Scientist: The starting design is a 64-residue minibinder against nitrogen regulation protein C from Marinilabiliaceae.

Target: MVRILVAEPSYLVRKGLSTILHELKAVTKIEETQNLDELHELLQSSAPHILLINTTISSLVGADALIKKCAPDARVISIFNSPLPDDGNETTLSVFDSKPILLNKLRSQVKAVQHNVTQQDNSEELSEREKDVLQKVALGKTNKEVANELFISTHTVISHRKNITRKLGIKTVSGLTVYAILNKLIQLEDIS

Starting design: SPSEYGEPETNESVFDLTMYTIMLYRKNGGNPFYRRLTEYVFARWGQYLSPENREKLRRMIAAM

Predicted structure:
Amino acid sequence: MVRILVAEPSYLVRKGLSTILHELKAVTKIEETQNLDELHELLQSSAPHILLINTTISSLVGADALIKKCAPDARVISIFNSPLPDDGNETTLSVFDSKPILLNKLRSQVKAVQHNVTQQDNSEELSEREKDVLQKVALGKTNKEVANELFISTHTVISHRKNITRKLGIKTVSGLTVYAILNKLIQLEDIS
Amino acid sequence: SPSEYGEPETNESVFDLTMYTIMLYRKNGGNPFYRRLTEYVFARWGQYLSPENREKLRRMIAAM
């Protein structure tokens, strides 16, 4: 039976997560906290198997050391307040993740605590042309430069960027660049 | 590089992205690749961070 602690300052996010977590049969205890001081007390008293923690709390001074000291065996899942690159990382959640994505990640983590289930999900792959566009965007190219280099119109480049954003759920150049590096579409060495 | 499509970089999006790369560093046993990725993200987009968030991340990166 799995015990979960949710460290999240947003009431709405906590309630949304609690609703989703109650759909998981193996979860028997869900505790919530909104700050670092309460987190310290709950880590000592409840011994959670899984800690869902928002970066707002985990970025505070002393939070990392507290988690390592008080819950070294807990599986830590980070909650982010912005969309993130989806590289198959099941130890991160975004408040912008869809319900199916949240369920898949949380179900996988609960099963990992209960011993050994691995799932791979891929909702939609980038086309080869979309990868070509993404590579150049990640290298800092403008839409006009991308169009010239790929021998396509700027309208076609914008259409590909819309599809990339839709498929990945990433809207910022910084997020797309990190995605491209993590997925080996470009090399960090080539841009740093 | 500015984008002609997509959302602008914000304090929150850059903070979360940088934190995400730090968490990858920790998850991967301190692999230097993720340190370099974090430093790159912070250097390239750190201008969008509030002074408070920039200092938080600077301290976390220094402790890596």

How does it sit?

Colleague: It has no reliable placement on the target. Every structure and outcome here is computed, with no experimental check.

Scientist: Take the binder substitutions Trp45Phe in helix 2 and Lys56Leu in helix 3.

Colleague: That design is superior by the score and becomes the running best. A pose emerges, with Phe45 against the target's Val173, Ser174 and Thr177, while Leu56 makes no lasting contact. Neither substitution can take the credit alone.

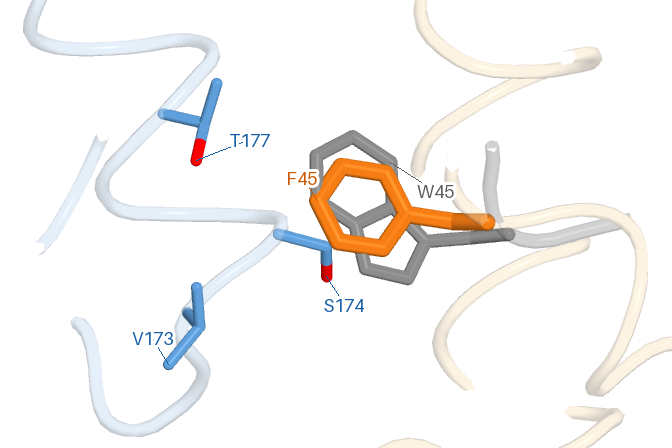
Trp45Phe beside target Val173, Ser174 and Thr177, with the old side chain gray, the new orange and the target blue. Each close-up shows one of several predicted models, with close polar atoms joined by dashes; the text goes by what most predictions agree on, which may be fewer bonds.

Scientist: What about Leu17Lys with Arg44Tyr?

Colleague: Far inferior, and the pose becomes uncertain. Leu17, in helix 1, lay against target Ser174, Gly175 and Val178, where a charge may be unwelcome. Arg44, in helix 2, hydrogen-bonded to target Thr177 and the Ala138 backbone, which tyrosine may be unable to reproduce.

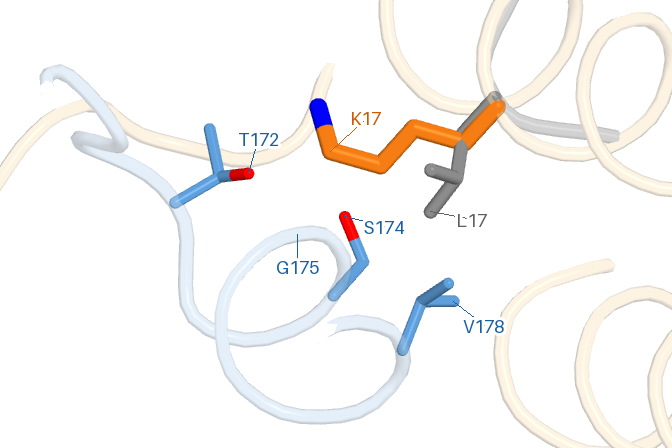
Leu17Lys, laid onto the earlier pose, near target Ser174, Gly175 and Val178.

Scientist: And Glu7Asn with Asn31Asp, both in loops?

Colleague: The score rates it inferior, again without a dependable pose. Glu7 had a salt bridge and a backbone hydrogen bond with target Lys171, and neutral asparagine cannot supply that charge pairing. Asn31 had no regular partner.

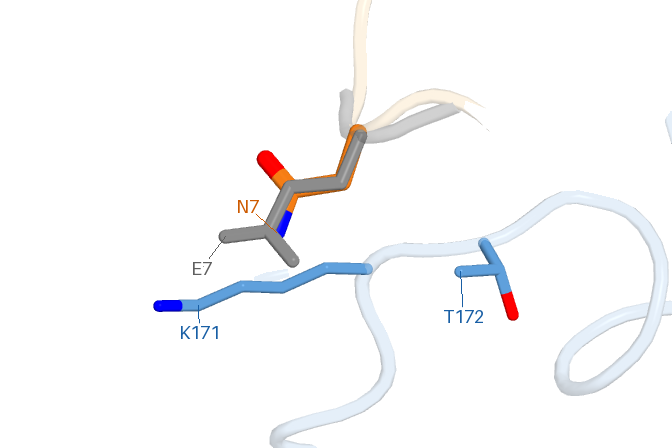
Glu7Asn near target Lys171 and Thr172.

Scientist: Suppose we combine Lys27Arg with Phe45Trp.

Colleague: It comes out about level, so the running best stays. Tryptophan covers the same target residues as phenylalanine, binder Leu37 picks up target Val178, and position 27 stays off the interface. Evidently either ring can fit at 45 in this background.

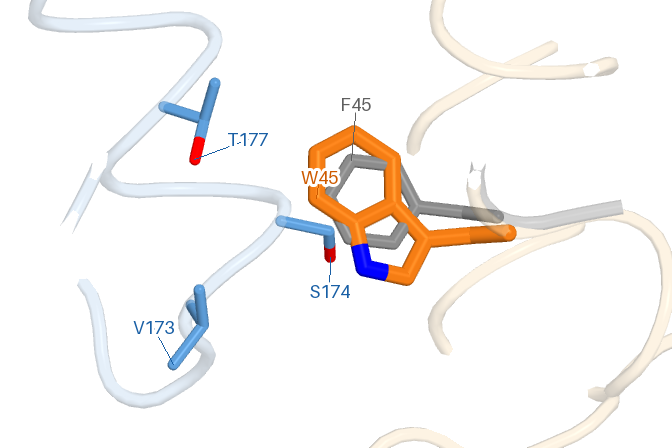
Phe45Trp beside target Val173, Ser174 and Thr177.

Scientist: How do Leu17Thr and Tyr25Trp fare?

Colleague: They are superior together, and both carry forward. Threonine trades leucine's broader packing for a hydrogen bond to target Ser174, and binder Tyr20 now meets Val178. A small hydroxyl side chain plausibly suits that serine, though Trp25, with no consistent target contact, could also contribute.

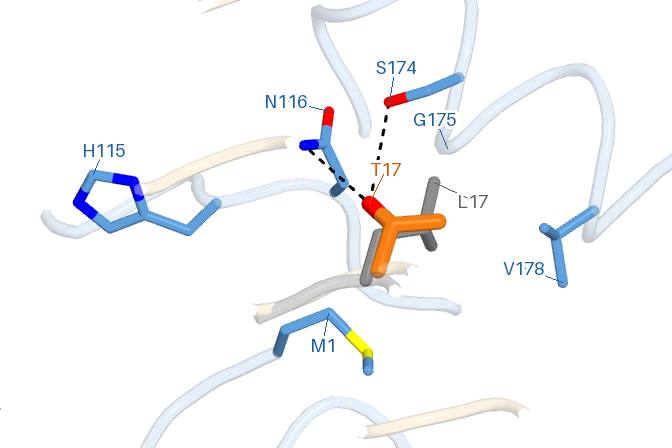
Leu17Thr near target Ser174, Gly175 and Val178, with the old binder laid onto the new pose.

Scientist: What of Glu12Pro and Asp16Glu in helix 1?

Colleague: The score is essentially unchanged, and neither is kept. The pose shifts, but neither position holds the target before or after.

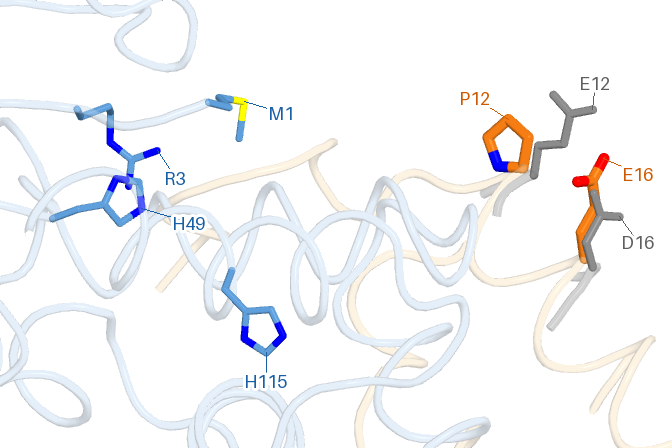
Asp16Glu and Glu12Pro near target Met1, Arg3, His49 and His115.

Scientist: Tyr5Phe and Tyr20Phe each remove a hydroxyl. What happens?

Colleague: The design is far inferior. Tyr5, in the opening loop, rested on target Arg161 and Lys162, its backbone hydrogen-bonded to Arg161. Phe5 lies against Val137 and Arg161 without that bond. Position 20 keeps Val178, while binder Tyr40 loses target Ser192. I suspect a disturbed loop, but the substitutions aren't separated.

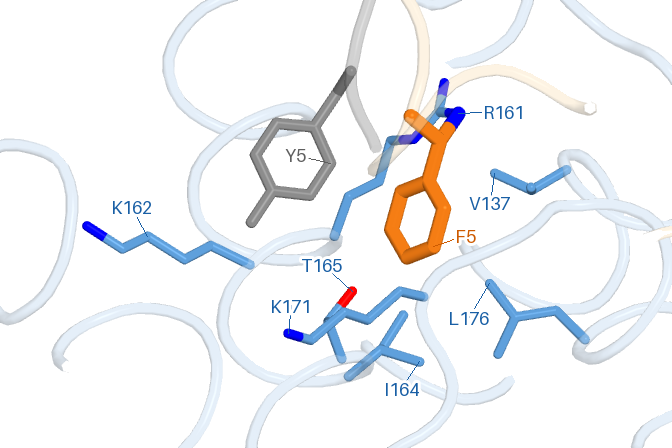
Tyr5Phe among target Val137, Arg161 and Lys162.

Scientist: And Tyr20Met by itself?

Colleague: Superior by the score, so Met20 joins the running best. Both side chains touch target Val178, so the contacts don't explain the gain. Flexible methionine may simply fit more closely around the valine.

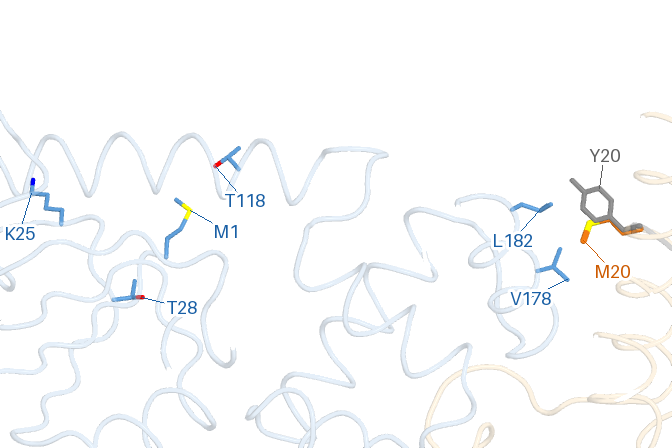
Tyr20Met near target Val178 and Leu182.

Scientist: Consider Glu9Gln with Phe45Tyr.

Colleague: That pair is inferior by a wide margin. Glu9, in the opening loop, hydrogen-bonded to target Ser174 and the backbone of Val173 and Ser174. Glutamine loses the backbone bonds, perhaps because a carboxylate better accepts from backbone amides. Tyr45 hydrogen-bonds to Thr177 instead of packing there, and Tyr40 loses Ser192.

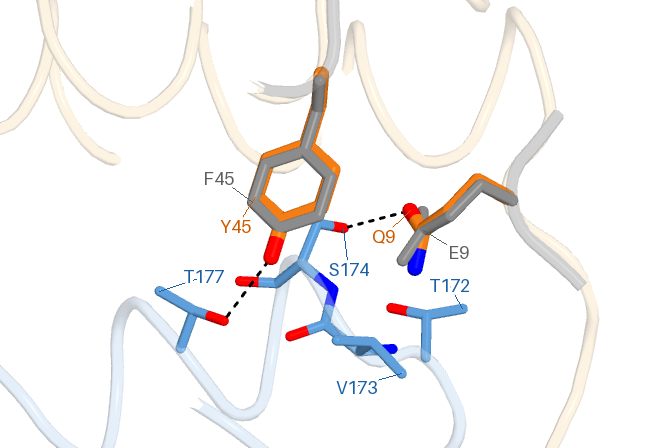
Phe45Tyr and Glu9Gln beside target Val173, Ser174 and Thr177.

Scientist: What does Asn31Asp do alone?

Colleague: It roughly ties with the running best and isn't adopted. Neither residue engages the target. That points to Glu7Asn as the earlier problem, although the background has since changed.

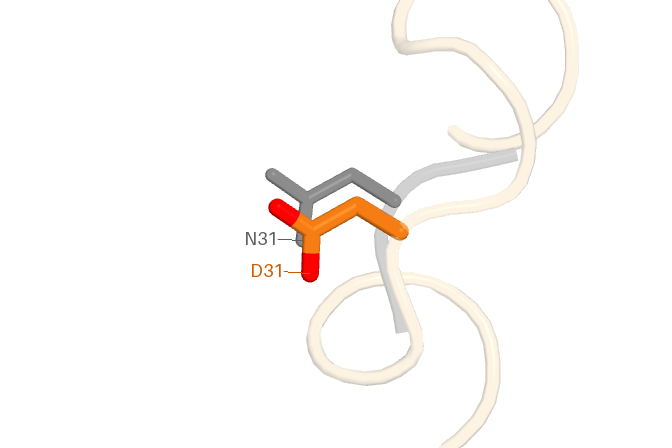
Asn31Asp, with no target residue close enough to draw.

Scientist: And Arg44Ser?

Colleague: By the score, it is far inferior. Serine seems too short to reach target Ala138 and Thr177, and both hydrogen bonds vanish. Binder Glu9 gains Thr172, but Tyr5 loses its bond to Arg161, Tyr40 leaves Ile181, and Phe45 leaves Thr177. Arginine thus appears to anchor the wider interface.

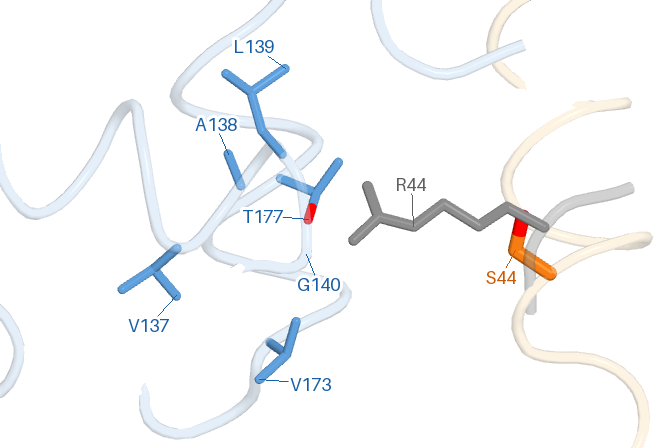
Arg44Ser near target Ala138 and Thr177.

Scientist: How about Ser13His with Arg36Lys?

Colleague: This design is inferior. Ser13 only grazed target Thr172 and Ser174, whereas histidine presses on Thr172, and binder Thr17 loses its bond to Ser174. The extra bulk may nudge helix 1. Arg36 brushed target Leu188 and Glu189; lysine brushes only Leu188.

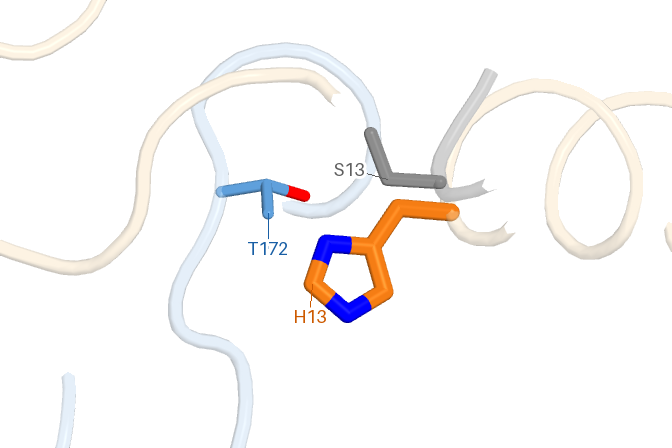
Ser13His beside target Thr172.

Scientist: Take Thr21Val with Phe45Ser.

Colleague: The result is far inferior, with no trustworthy pose. Thr21 sat against target Val178, and valine is similar in shape. Losing the ring that covered Val173, Ser174 and Thr177 seems the likelier cause, though Thr21's hydroxyl could matter too.

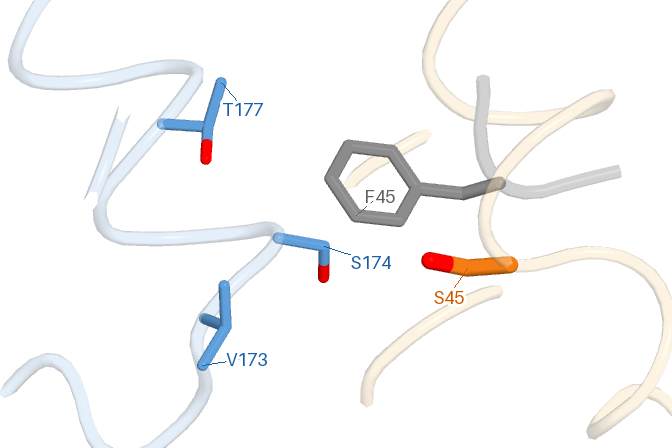
Phe45Ser near target Val173, Ser174 and Thr177.

Scientist: What if Glu4Ala accompanies Arg44Tyr?

Colleague: It scores as far inferior. Glu4 hydrogen-bonded to target Asn143, which alanine merely skims. Tyr44 loses arginine's bonds and finds no stable partner, suggesting size alone is insufficient there. Binder Glu9 gains Thr172 and Leu37 gains Val178, but Tyr40 loses Ser192.

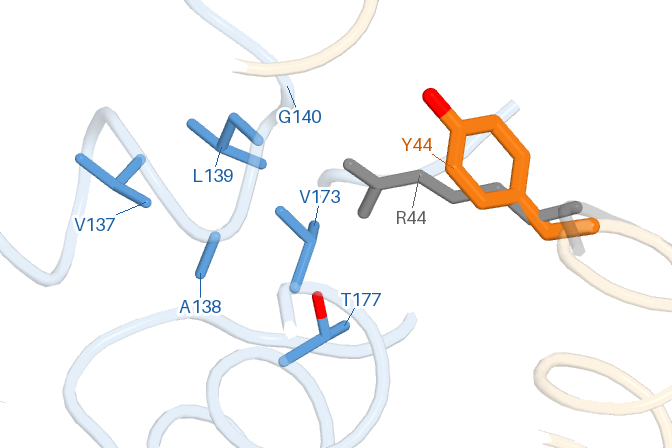
Arg44Tyr near target Ala138 and Thr177.

Scientist: Phe33Trp and Leu37Tyr enlarge two helix 2 side chains. With what result?

Colleague: A far inferior design. Position 33 keeps target Leu188 but loses Ile181, while 37 keeps Ile181 and trades Leu182 for Leu188 and Ile191. Binder Tyr40 moves off Ile181 and Leu188 toward Thr177 and Ala138, and Thr17 gains Val178 but loses its Ser174 bond. The larger rings probably crowd this hydrophobic patch.

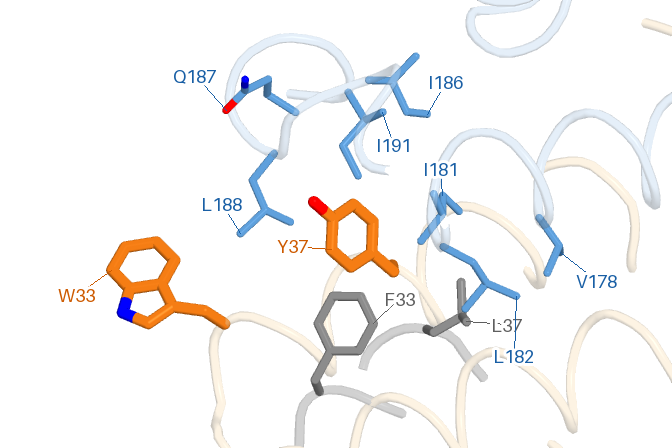
Leu37Tyr and Phe33Trp near target Ile181, Leu182, Leu188 and Ile191.

Scientist: And Ser13Arg with Arg36Pro?

Colleague: The score puts it far below the running best. Both positions remain marginal, brushing target Thr172 and Leu188 respectively. However, Thr17 loses its Ser174 bond, Phe33 loses Ile181, and Tyr40 loses Ser192. Proline may distort helix 2, and bulk at 13 may again disturb Thr17.

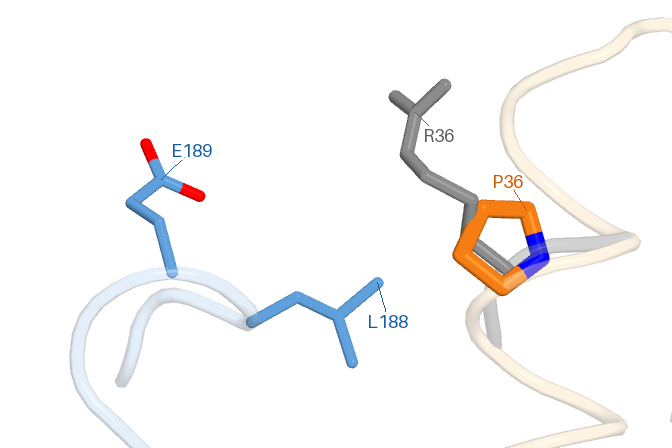
Arg36Pro near target Leu188 and Glu189.

Scientist: Where do Met20Leu and Tyr40Trp land?

Colleague: They are far inferior, leaving the pose unresolved. Tyr40 nestled among target Ile181, Leu188, Ile191 and Ser192, where tryptophan may be too large. Branched leucine could also fit Val178 less well than methionine did.

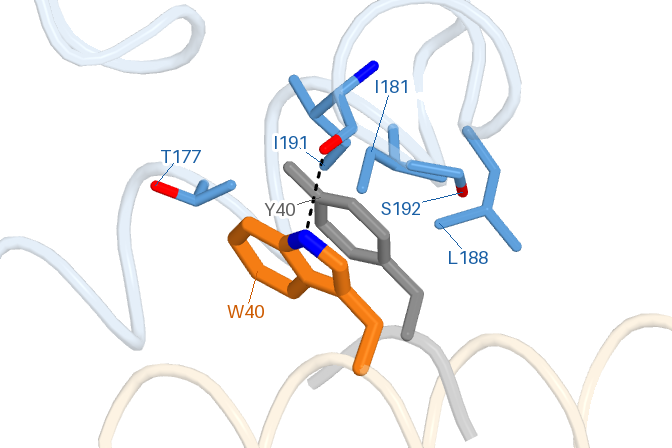
Tyr40Trp among target Ile181, Leu188, Ile191 and Ser192.

Scientist: What about Arg26Glu with Glu39Lys?

Colleague: Superior by the score, and both are kept. Neither position has a persistent target contact before or after, so the interface offers no explanation. Altered charge interactions within the binder are one possibility.

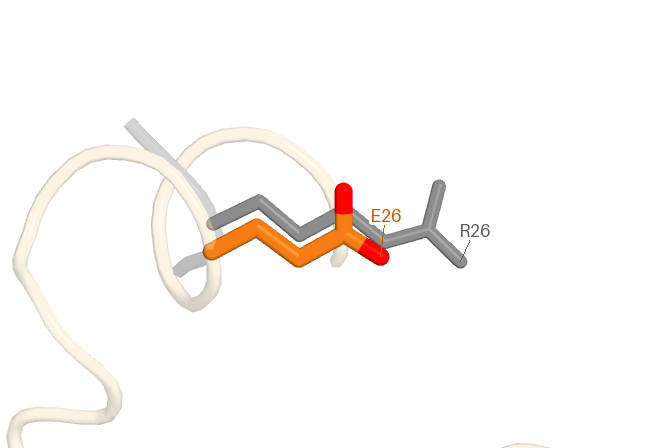
Arg26Glu, with no target residue close enough to draw.

Scientist: Which design is best overall?

Colleague: That one, carrying Leu17Thr, Tyr20Met, Tyr25Trp, Arg26Glu, Glu39Lys, Trp45Phe and Lys56Leu. It is far superior to the start by the score, with a confidently predicted interface.

Final design: SPSEYGEPETNESVFDTTMMTIMLWEKNGGNPFYRRLTKYVFARFGQYLSPENRELLRRMIAAM

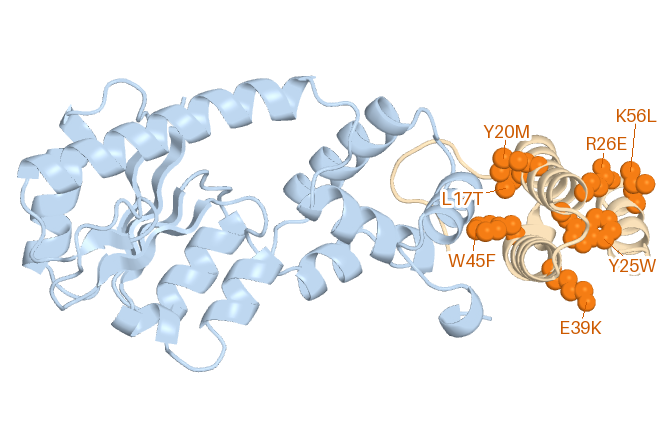
The final complex, with the target pale blue, the binder pale orange and side chains that differ from the start as orange spheres.

Scientist: So what does this target want from a binder?

Colleague: The predictions favor polar anchors around a fitted hydrophobic patch. In the binder's opening loop, they favor Glu4 at target Asn143, Tyr5 along Arg161 and Lys162, Glu7 paired with Lys171, and Glu9 at the Val173 and Ser174 backbone. Helix 1 offers a small hydroxyl at 17 for Ser174, Met20 and Thr21 for Val178, and Leu24 for Leu182.

In helix 2, Phe33, Leu37 and Tyr40 cover the patch around target Ile181 and Leu188. Arg44 supplies long-reaching hydrogen bond donors for Ala138 and Thr177, and 45 suits phenylalanine or tryptophan over Val173.

The clearest thing to avoid is replacing Arg44. From paired substitutions, and so less certainly, the predictions also disfavor neutralizing the loop's glutamates, bulk at 13, lysine at 17, larger rings at 33, 37 or 40, proline at 36, and serine or tyrosine at 45.